# Side-chain swaps in a minibinder against a DUF2507 protein

The target was a DUF2507 domain-containing protein from Bacillaceae.

Target sequence: MESSNDQKNGDMEAVPLFGYELMRDILLPEILGKHTTDILYWGGKSLARRFPLVSLEETEAFFLEAGWGKLTLADDKKDEQIFILSGPFVERRLSLKTDISFKMEAGFLAEQVQSKKKAVTEAAEEIHKRSKTVKIIVRTDSKDKIE

Starting binder sequence: HQFTEEEVRRAMEIMEAALRLVLDILDDMDDGDDDDLKEIKKKLKEVLDILKNMKNDPDFIEAFQEAFNDANSSGNPRDFLEKLADILRKFRNR

Structure prediction before any mutation:
């Protein structure tokens, strides 16, 4: 347990959160235009290839450290996983007065599951404003195999 | 909360690193047949060049700091985009 990291979180979290919010939810969509969701989805897949995670626990920790939120596996079927994304970061993003996307998170999970299943896997997000959560549905086509 | 010059510099470094990562991702995606992706990469490179060259310029830092604090005080991050566009126009040729 690294107690020194806890002492830095206040200053680092305030500045990185606002900077990430501006970059991801405001600046990037302005630059990327109509391609924003597709680029973010592909970007999430690219990040997963750069940060291959083995366990669900590692993935949950990565989501917290990346500022993406608290990730929970709500349902785990052969060809479908349902994740719930929640917590203060998610609630803050959902409160923004702009269209926001969780496609980067969806792409990350799709690629990570695809790496384990060895079959084409895609994901979609569903924003649930009343519960202030995001459902990410990851589906694998087990007949469409990857090496 | 009023962001200090040091906090603003660190935020700009984070933004520069994040935009560089996005550009790397686009390079991995781009197979050369999408003109829209080429234009997006061009825009990203321009913003990155300004951030890289001007992040230590006191006038740039002050302008960015004002934009940061105004957006944070208003609670509306879109106000930042308007000020950022003005900043980028002002410093484009320096």
């Amino acid at each position: 347990m690294e107690s020194s990291n806890d002492q830095k979180n206040g200053d680092m979290e305030a500045v990185p959160l606002f900077g990430y919010e501006l970059m991801r939810d405001i600046l990037l969509p302005e630059i990327l235009g109509k391609h924003t969701t597709d680029i973010l989805y592909w970007g999430g897949k690219s990040l997963a290839r750069r940060f291959p995670l083995v366990s669900l626990e590692e993935t949950e920790a990565f989501f917290l450290e990346a500022g993406w939120g608290k990730l929970t596996l709500a349902d785990d079927k052969k060809d479908e996983q349902i994740f719930i994304l929640s917590g203060p970061f998610v609630e803050r993003r959902l409160s923004l007065k702009t269209d926001i996307s969780f496609k980067m998170e969806a792409g990350f999970l799709a690629e990570q599951v695809q790496s384990k299943k060895k079959a084409v896997t895609e994901a979609a997000e569903e924003i649930h404003k009343r519960s202030k959560t995001v459902k990410i549905i990851v589906r694998t086509d087990s007949k469409d195999k990857i090496e | 909360h009023q962001f200090t010059e040091e906090e603003v510099r660190r935020a700009m470094e984070i933004m520069e690193a994040a935009l560089r990562l996005v550009l790397d991702i686009l390079d991995d995606m781009d197979d050369g047949d999408d003109d829209d992706l080429k234009e997006i990469k061009k825009k990203l490179k321009e913003v990155l060049d300004i951030l890289k060259n001007m992040k230590n310029d006191p006038d740039f830092i002050e302008a960015f700091q004002e934009a940061f604090n105004d957006a944070n005080s208003s609670g509306n991050p879109r106000d930042f985009l308007e000020k950022l566009a003005d900043i980028l126009r002002k410093f484009r040729n320096r």

Every structure and every effect on binding described here was predicted by computation, and none was measured.

Design 1. The swap F3Y, in the binder's N-terminal loop, was predicted to be neutral. Phe3 had rested against target Phe18, and Tyr3 kept that contact while also reaching target Pro16. Binder Ile14 meanwhile shifted from target Pro16 to Val15. The ring common to both residues probably did the useful work, with the hydroxyl adding little. The starting design remained the running best.

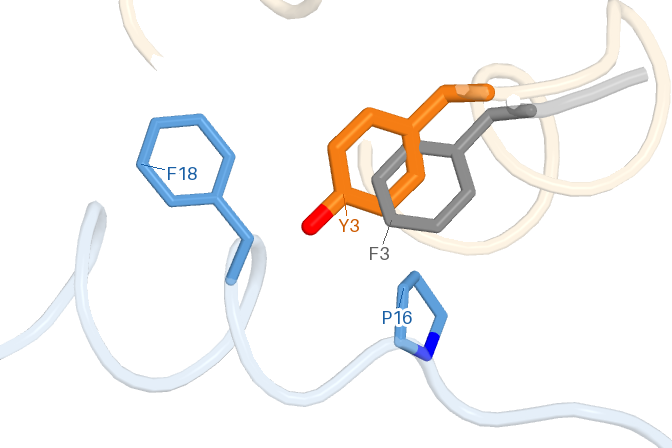
F3Y beside target Pro16 and Phe18, with the old side chain in gray, the new one in orange and target residues in blue. Here and below, any dashes link polar atoms that lie close in one sampled model; the text follows the consensus of the predictions, so the two can differ.

Design 2. L21F, in the binder's first helix, was predicted to be beneficial. Leu21 had touched only Leu47 of the target, whereas Phe21 lay along Gly43, Leu47 and Arg50, on successive turns of a target helix. Glycine leaves a hollow in a helix surface, and a broad nonpolar ring may have covered it better than leucine could. This design became the running best.

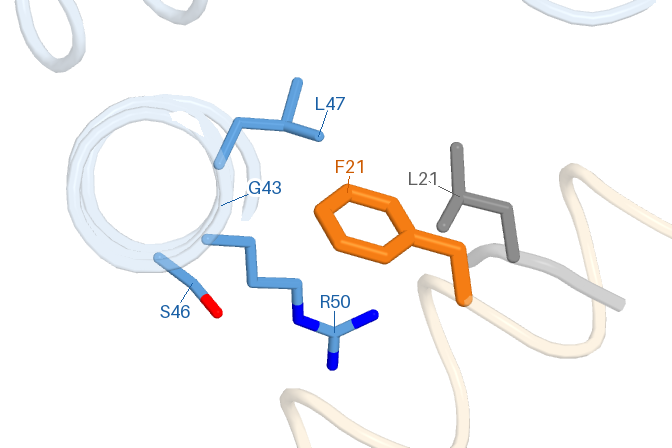
L21F with target Gly43, Ser46, Leu47 and Arg50.

Design 3. In the binder's fourth helix, F80M was predicted to be deleterious. Phe80 had sat against target Leu22, but Met80 only grazed target Arg92. Other contacts also disappeared: binder Phe21 with target Arg50, binder Pro77 with target Ile26, and binder Leu84 with target Leu27. Such scattered losses suggested that the rigid ring helped seat the binder in a way flexible methionine did not. Phe80 was retained.

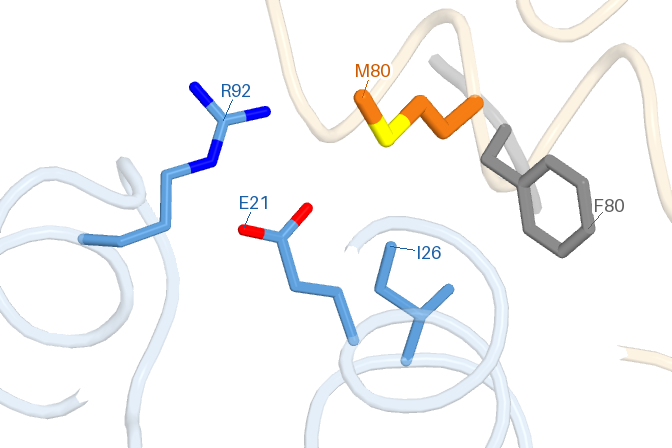
F80M, with the old binder laid onto the new pose, near target Glu21, Ile26 and Arg92.

Design 4. The prediction for I14F, in the first helix, was strongly beneficial. In the running best, Ile14 had contacted target Tyr20. Phe14 kept that partner and added target Val15 and Met23, while binder Leu19 also came against that methionine. A phenyl ring appeared to match this hydrophobic patch, bridging side chains that isoleucine had not spanned. The swap was carried forward alongside L21F.

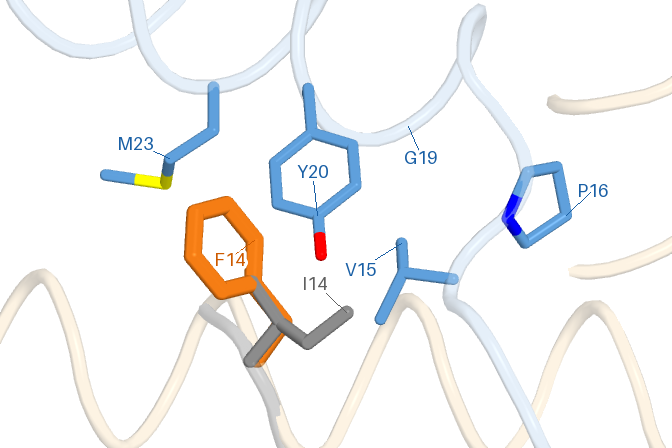
I14F among target Val15, Pro16, Gly19, Tyr20 and Met23.

Design 5. I25V, farther along the first helix, was predicted to be beneficial and joined the running best. Val25 lay against target Trp42 and Gly43 just as Ile25 had, so the contacts did not explain the gain. One possibility was that the shorter side chain fitted more easily beside binder Phe21, which shared target Gly43 with it.

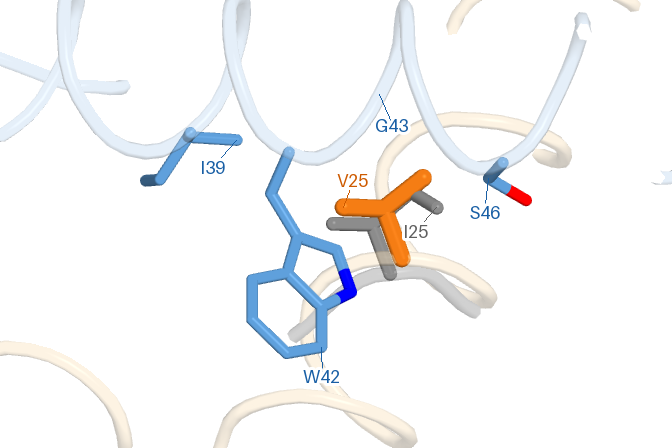
I25V with target Ile39, Trp42, Gly43 and Ser46.

Design 6. F21H, in the first helix, was predicted to be strongly deleterious. His21 held on to target Leu47 but lost the contacts Phe21 had made with target Gly43 and Arg50. Histidine is smaller and more polar than phenylalanine, so aromatic character alone seemed insufficient on this stretch of helix. The running best kept Phe21.

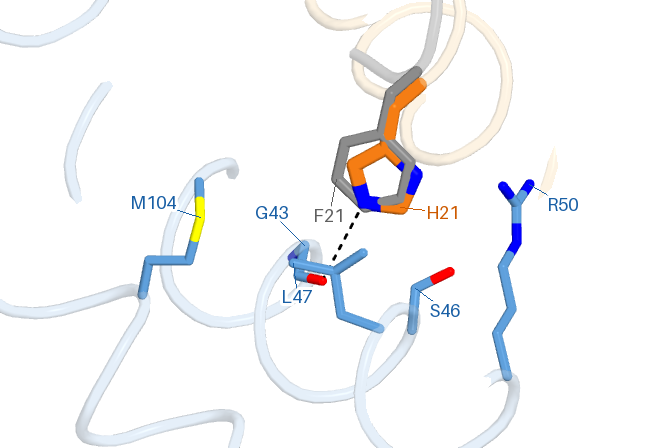
F21H near target Gly43, Ser46, Leu47, Arg50 and Met104.

Design 7. For L81F, in the fourth helix, a strongly deleterious effect was predicted. Leu81 had nestled among target Ile26, Leu27 and Glu30, and Phe81 kept the latter two but lost Ile26. Both side chains are hydrophobic, which pointed to shape as the likely problem: a flat ring may not have followed the surface that branched leucine fitted. The swap was dropped.

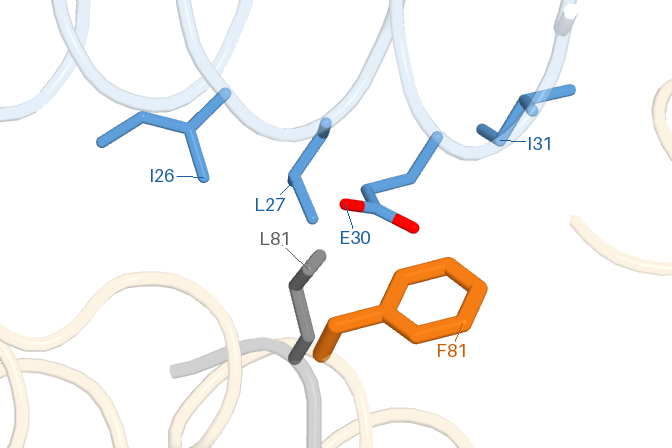
L81F beside target Ile26, Leu27, Glu30 and Ile31.

Design 8. F68Y, in the binder's third helix, was predicted to be deleterious. Phe68 had touched target Phe18, Gly19 and Leu22, of which Tyr68 retained only Leu22. Binder Met15 traded target Leu22 for Leu27, and binder Arg10 parted from target Val15. The added hydroxyl probably found neither room nor a polar partner in this nonpolar spot. The running best was unchanged.

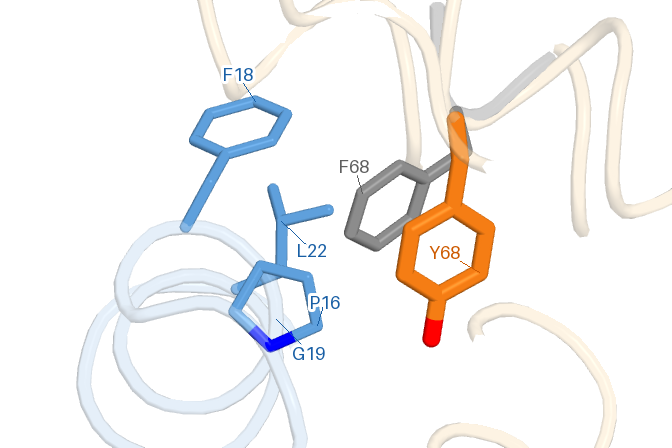
F68Y with target Pro16, Phe18, Gly19 and Leu22.

Design 9. The fourth-helix swap L81W came out as deleterious in the prediction. Trp81 kept leucine's contacts with target Leu27 and Glu30 and reached Ile31, but it gave up Ile26, and binder Arg10 lost target Val15. Both aromatic replacements had thus lost target Ile26. The new contact may have partly compensated, since the larger tryptophan cost less than phenylalanine had. Leu81 stayed.

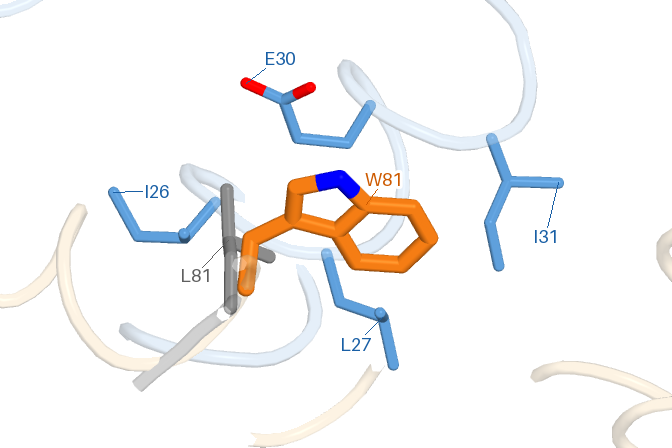
L81W beside target Ile26, Leu27, Glu30 and Ile31.

Design 10. N72E, in the third helix, was predicted to be deleterious. Glu72 leaned on target Phe18 as Asn72 had, but binder Phe68 lost target Gly19 and binder Arg10 lost target Val15. A longer, charged side chain at the edge of this hydrophobic patch may have disturbed the packing nearby, although its own contact gave no explanation. It was not carried forward.

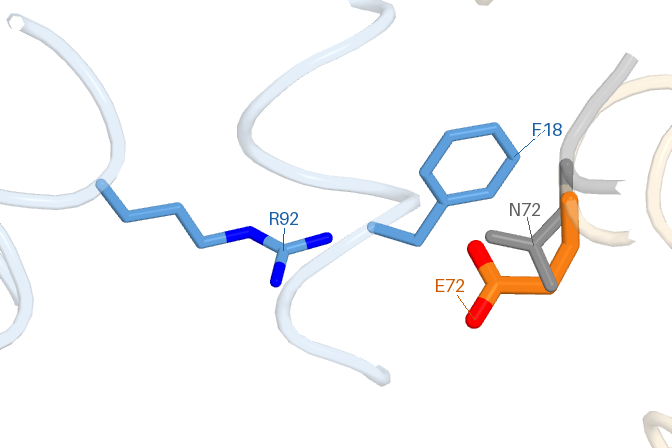
N72E with target Phe18 and Arg92.

Design 11. In the first helix, F14W was predicted to be strongly deleterious. Trp14 still met target Tyr20 and Met23, but touched Ser4 in place of Val15. Binder Glu7 also lost target Pro16, and binder Arg10 lost target Ala14 and Val15. The bulkier indole seemed to displace the target's N-terminal loop from the binder helix, suggesting a size limit at this site. Phe14 remained in the running best.

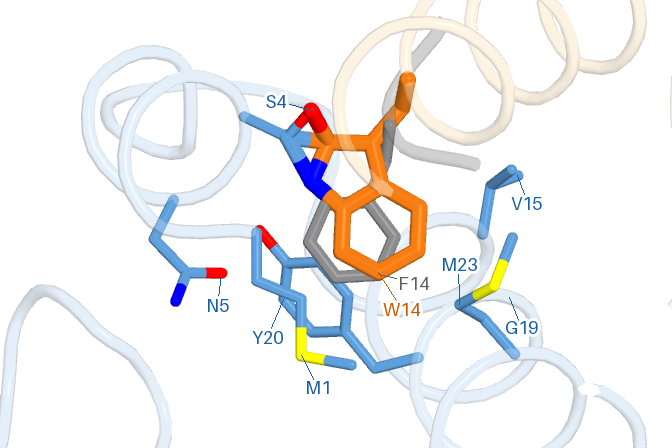
F14W among target residues including Ser4, Val15, Tyr20 and Met23.

Design 12. F21E, also in the first helix, had a strongly deleterious predicted effect. Where Phe21 had spanned target Gly43, Leu47 and Arg50, Glu21 made no lasting contact, not even a salt bridge to the arginine. Binder Val22 lost target Leu32, and binder Arg10 lost target Ala14 and Val15. Taken with leucine and histidine, this suggested that the site rewarded broad nonpolar coverage. The swap was discarded.

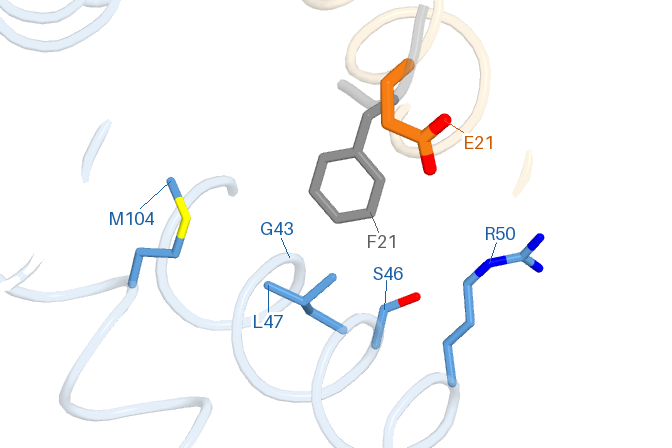
F21E near target Gly43, Ser46, Leu47, Arg50 and Met104.

Design 13. L26V, late in the first helix, was predicted to be beneficial. Val26 preserved leucine's contact with target Ile39, and binder Met29, about a turn away, gained one with target Asp38. The shorter side chain may have let this end of the helix settle closer to the target. This design became the running best.

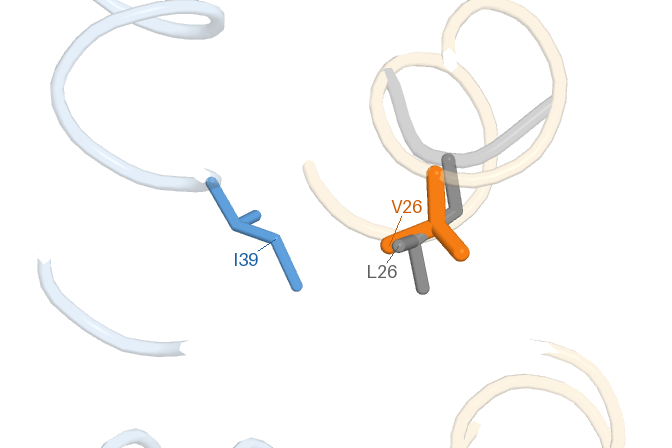
L26V beside target Ile39.

Design 14. The prediction for A11D, early in the first helix, was deleterious. Ala11 had only brushed target Val15, Pro16 and Gly19. Asp11 pressed against Gly19 and hydrogen-bonded to its backbone, and binder Asp28 gained a hydrogen bond to target Trp42. However, binder Phe3 and Glu7 both lost target Pro16, and binder Met15 lost target Leu22. The new bonds apparently did not repay the lost packing and the likely cost of partly burying a charge. Ala11 was kept.

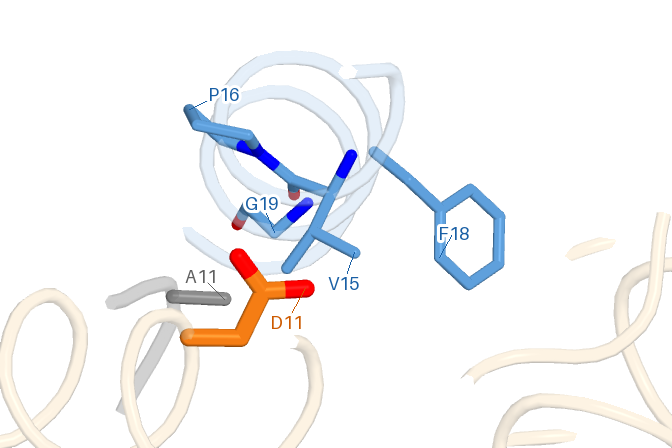
A11D with target Val15, Pro16, Phe18 and Gly19.

Design 15. K43R, in the binder's second helix, was predicted to be neutral. Lys43 had hardly reached target Ile31, whereas Arg43 lay against it and hydrogen-bonded to its backbone. A bond at the rim of an interface competes with water, which may be why the added contact brought no clear gain. The running best stood.

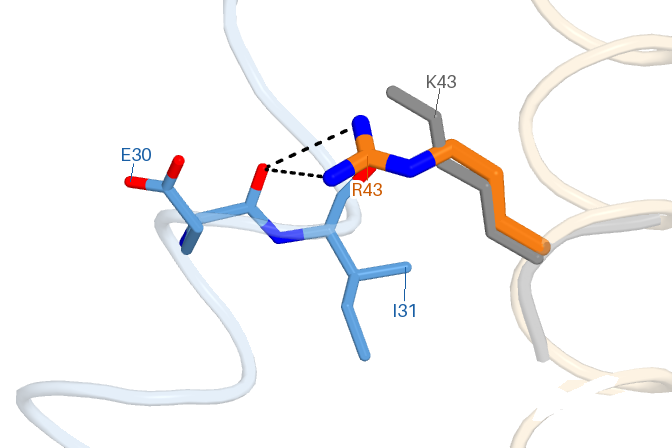
K43R beside target Glu30 and Ile31.

The best overall was design 13, which carried I14F, L21F, I25V and L26V. It was predicted to bind far better than the starting design, and its interface was modelled with confidence.

Final binder sequence: HQFTEEEVRRAMEFMEAALRFVLDVVDDMDDGDDDDLKEIKKKLKEVLDILKNMKNDPDFIEAFQEAFNDANSSGNPRDFLEKLADILRKFRNR

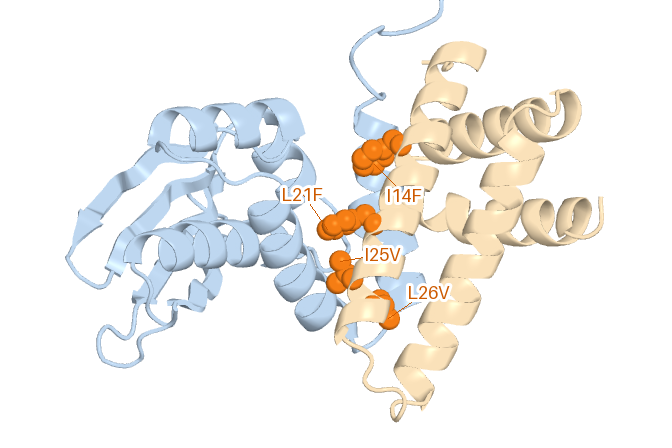
The final complex, with the target in pale blue, the binder in pale orange and the side chains changed by I14F, L21F, I25V and L26V as orange spheres.

Against this target, the predictions favored a mainly hydrophobic face with closely fitted side chains. On the binder's first helix, they preferred phenylalanine at position 14, against target Val15, Tyr20 and Met23, and at position 21, along the target helix from Gly43 to Arg50. Compact valines were favored at positions 25 and 26, opposite target Ile39, Trp42 and Gly43. Binder Phe68, Phe80 and Leu81 covered the target's nonpolar stretch from Phe18 to Leu27, and each outperformed the replacements tried. The final model also had salt bridges from binder Asp24, Asp36 and Arg78 to target Arg50, Lys34 and Glu30, respectively, although no swap tested them.

In the binder, the predictions disfavored polar or charged residues at position 21, acidic ones at 11 and 72, tryptophan at 14, a ring hydroxyl at 68, methionine at 80 and aromatic rings at 81. Swaps that added hydrogen bonds brought no predicted benefit, and every predicted gain came from changing the size and shape of a side chain that was already hydrophobic.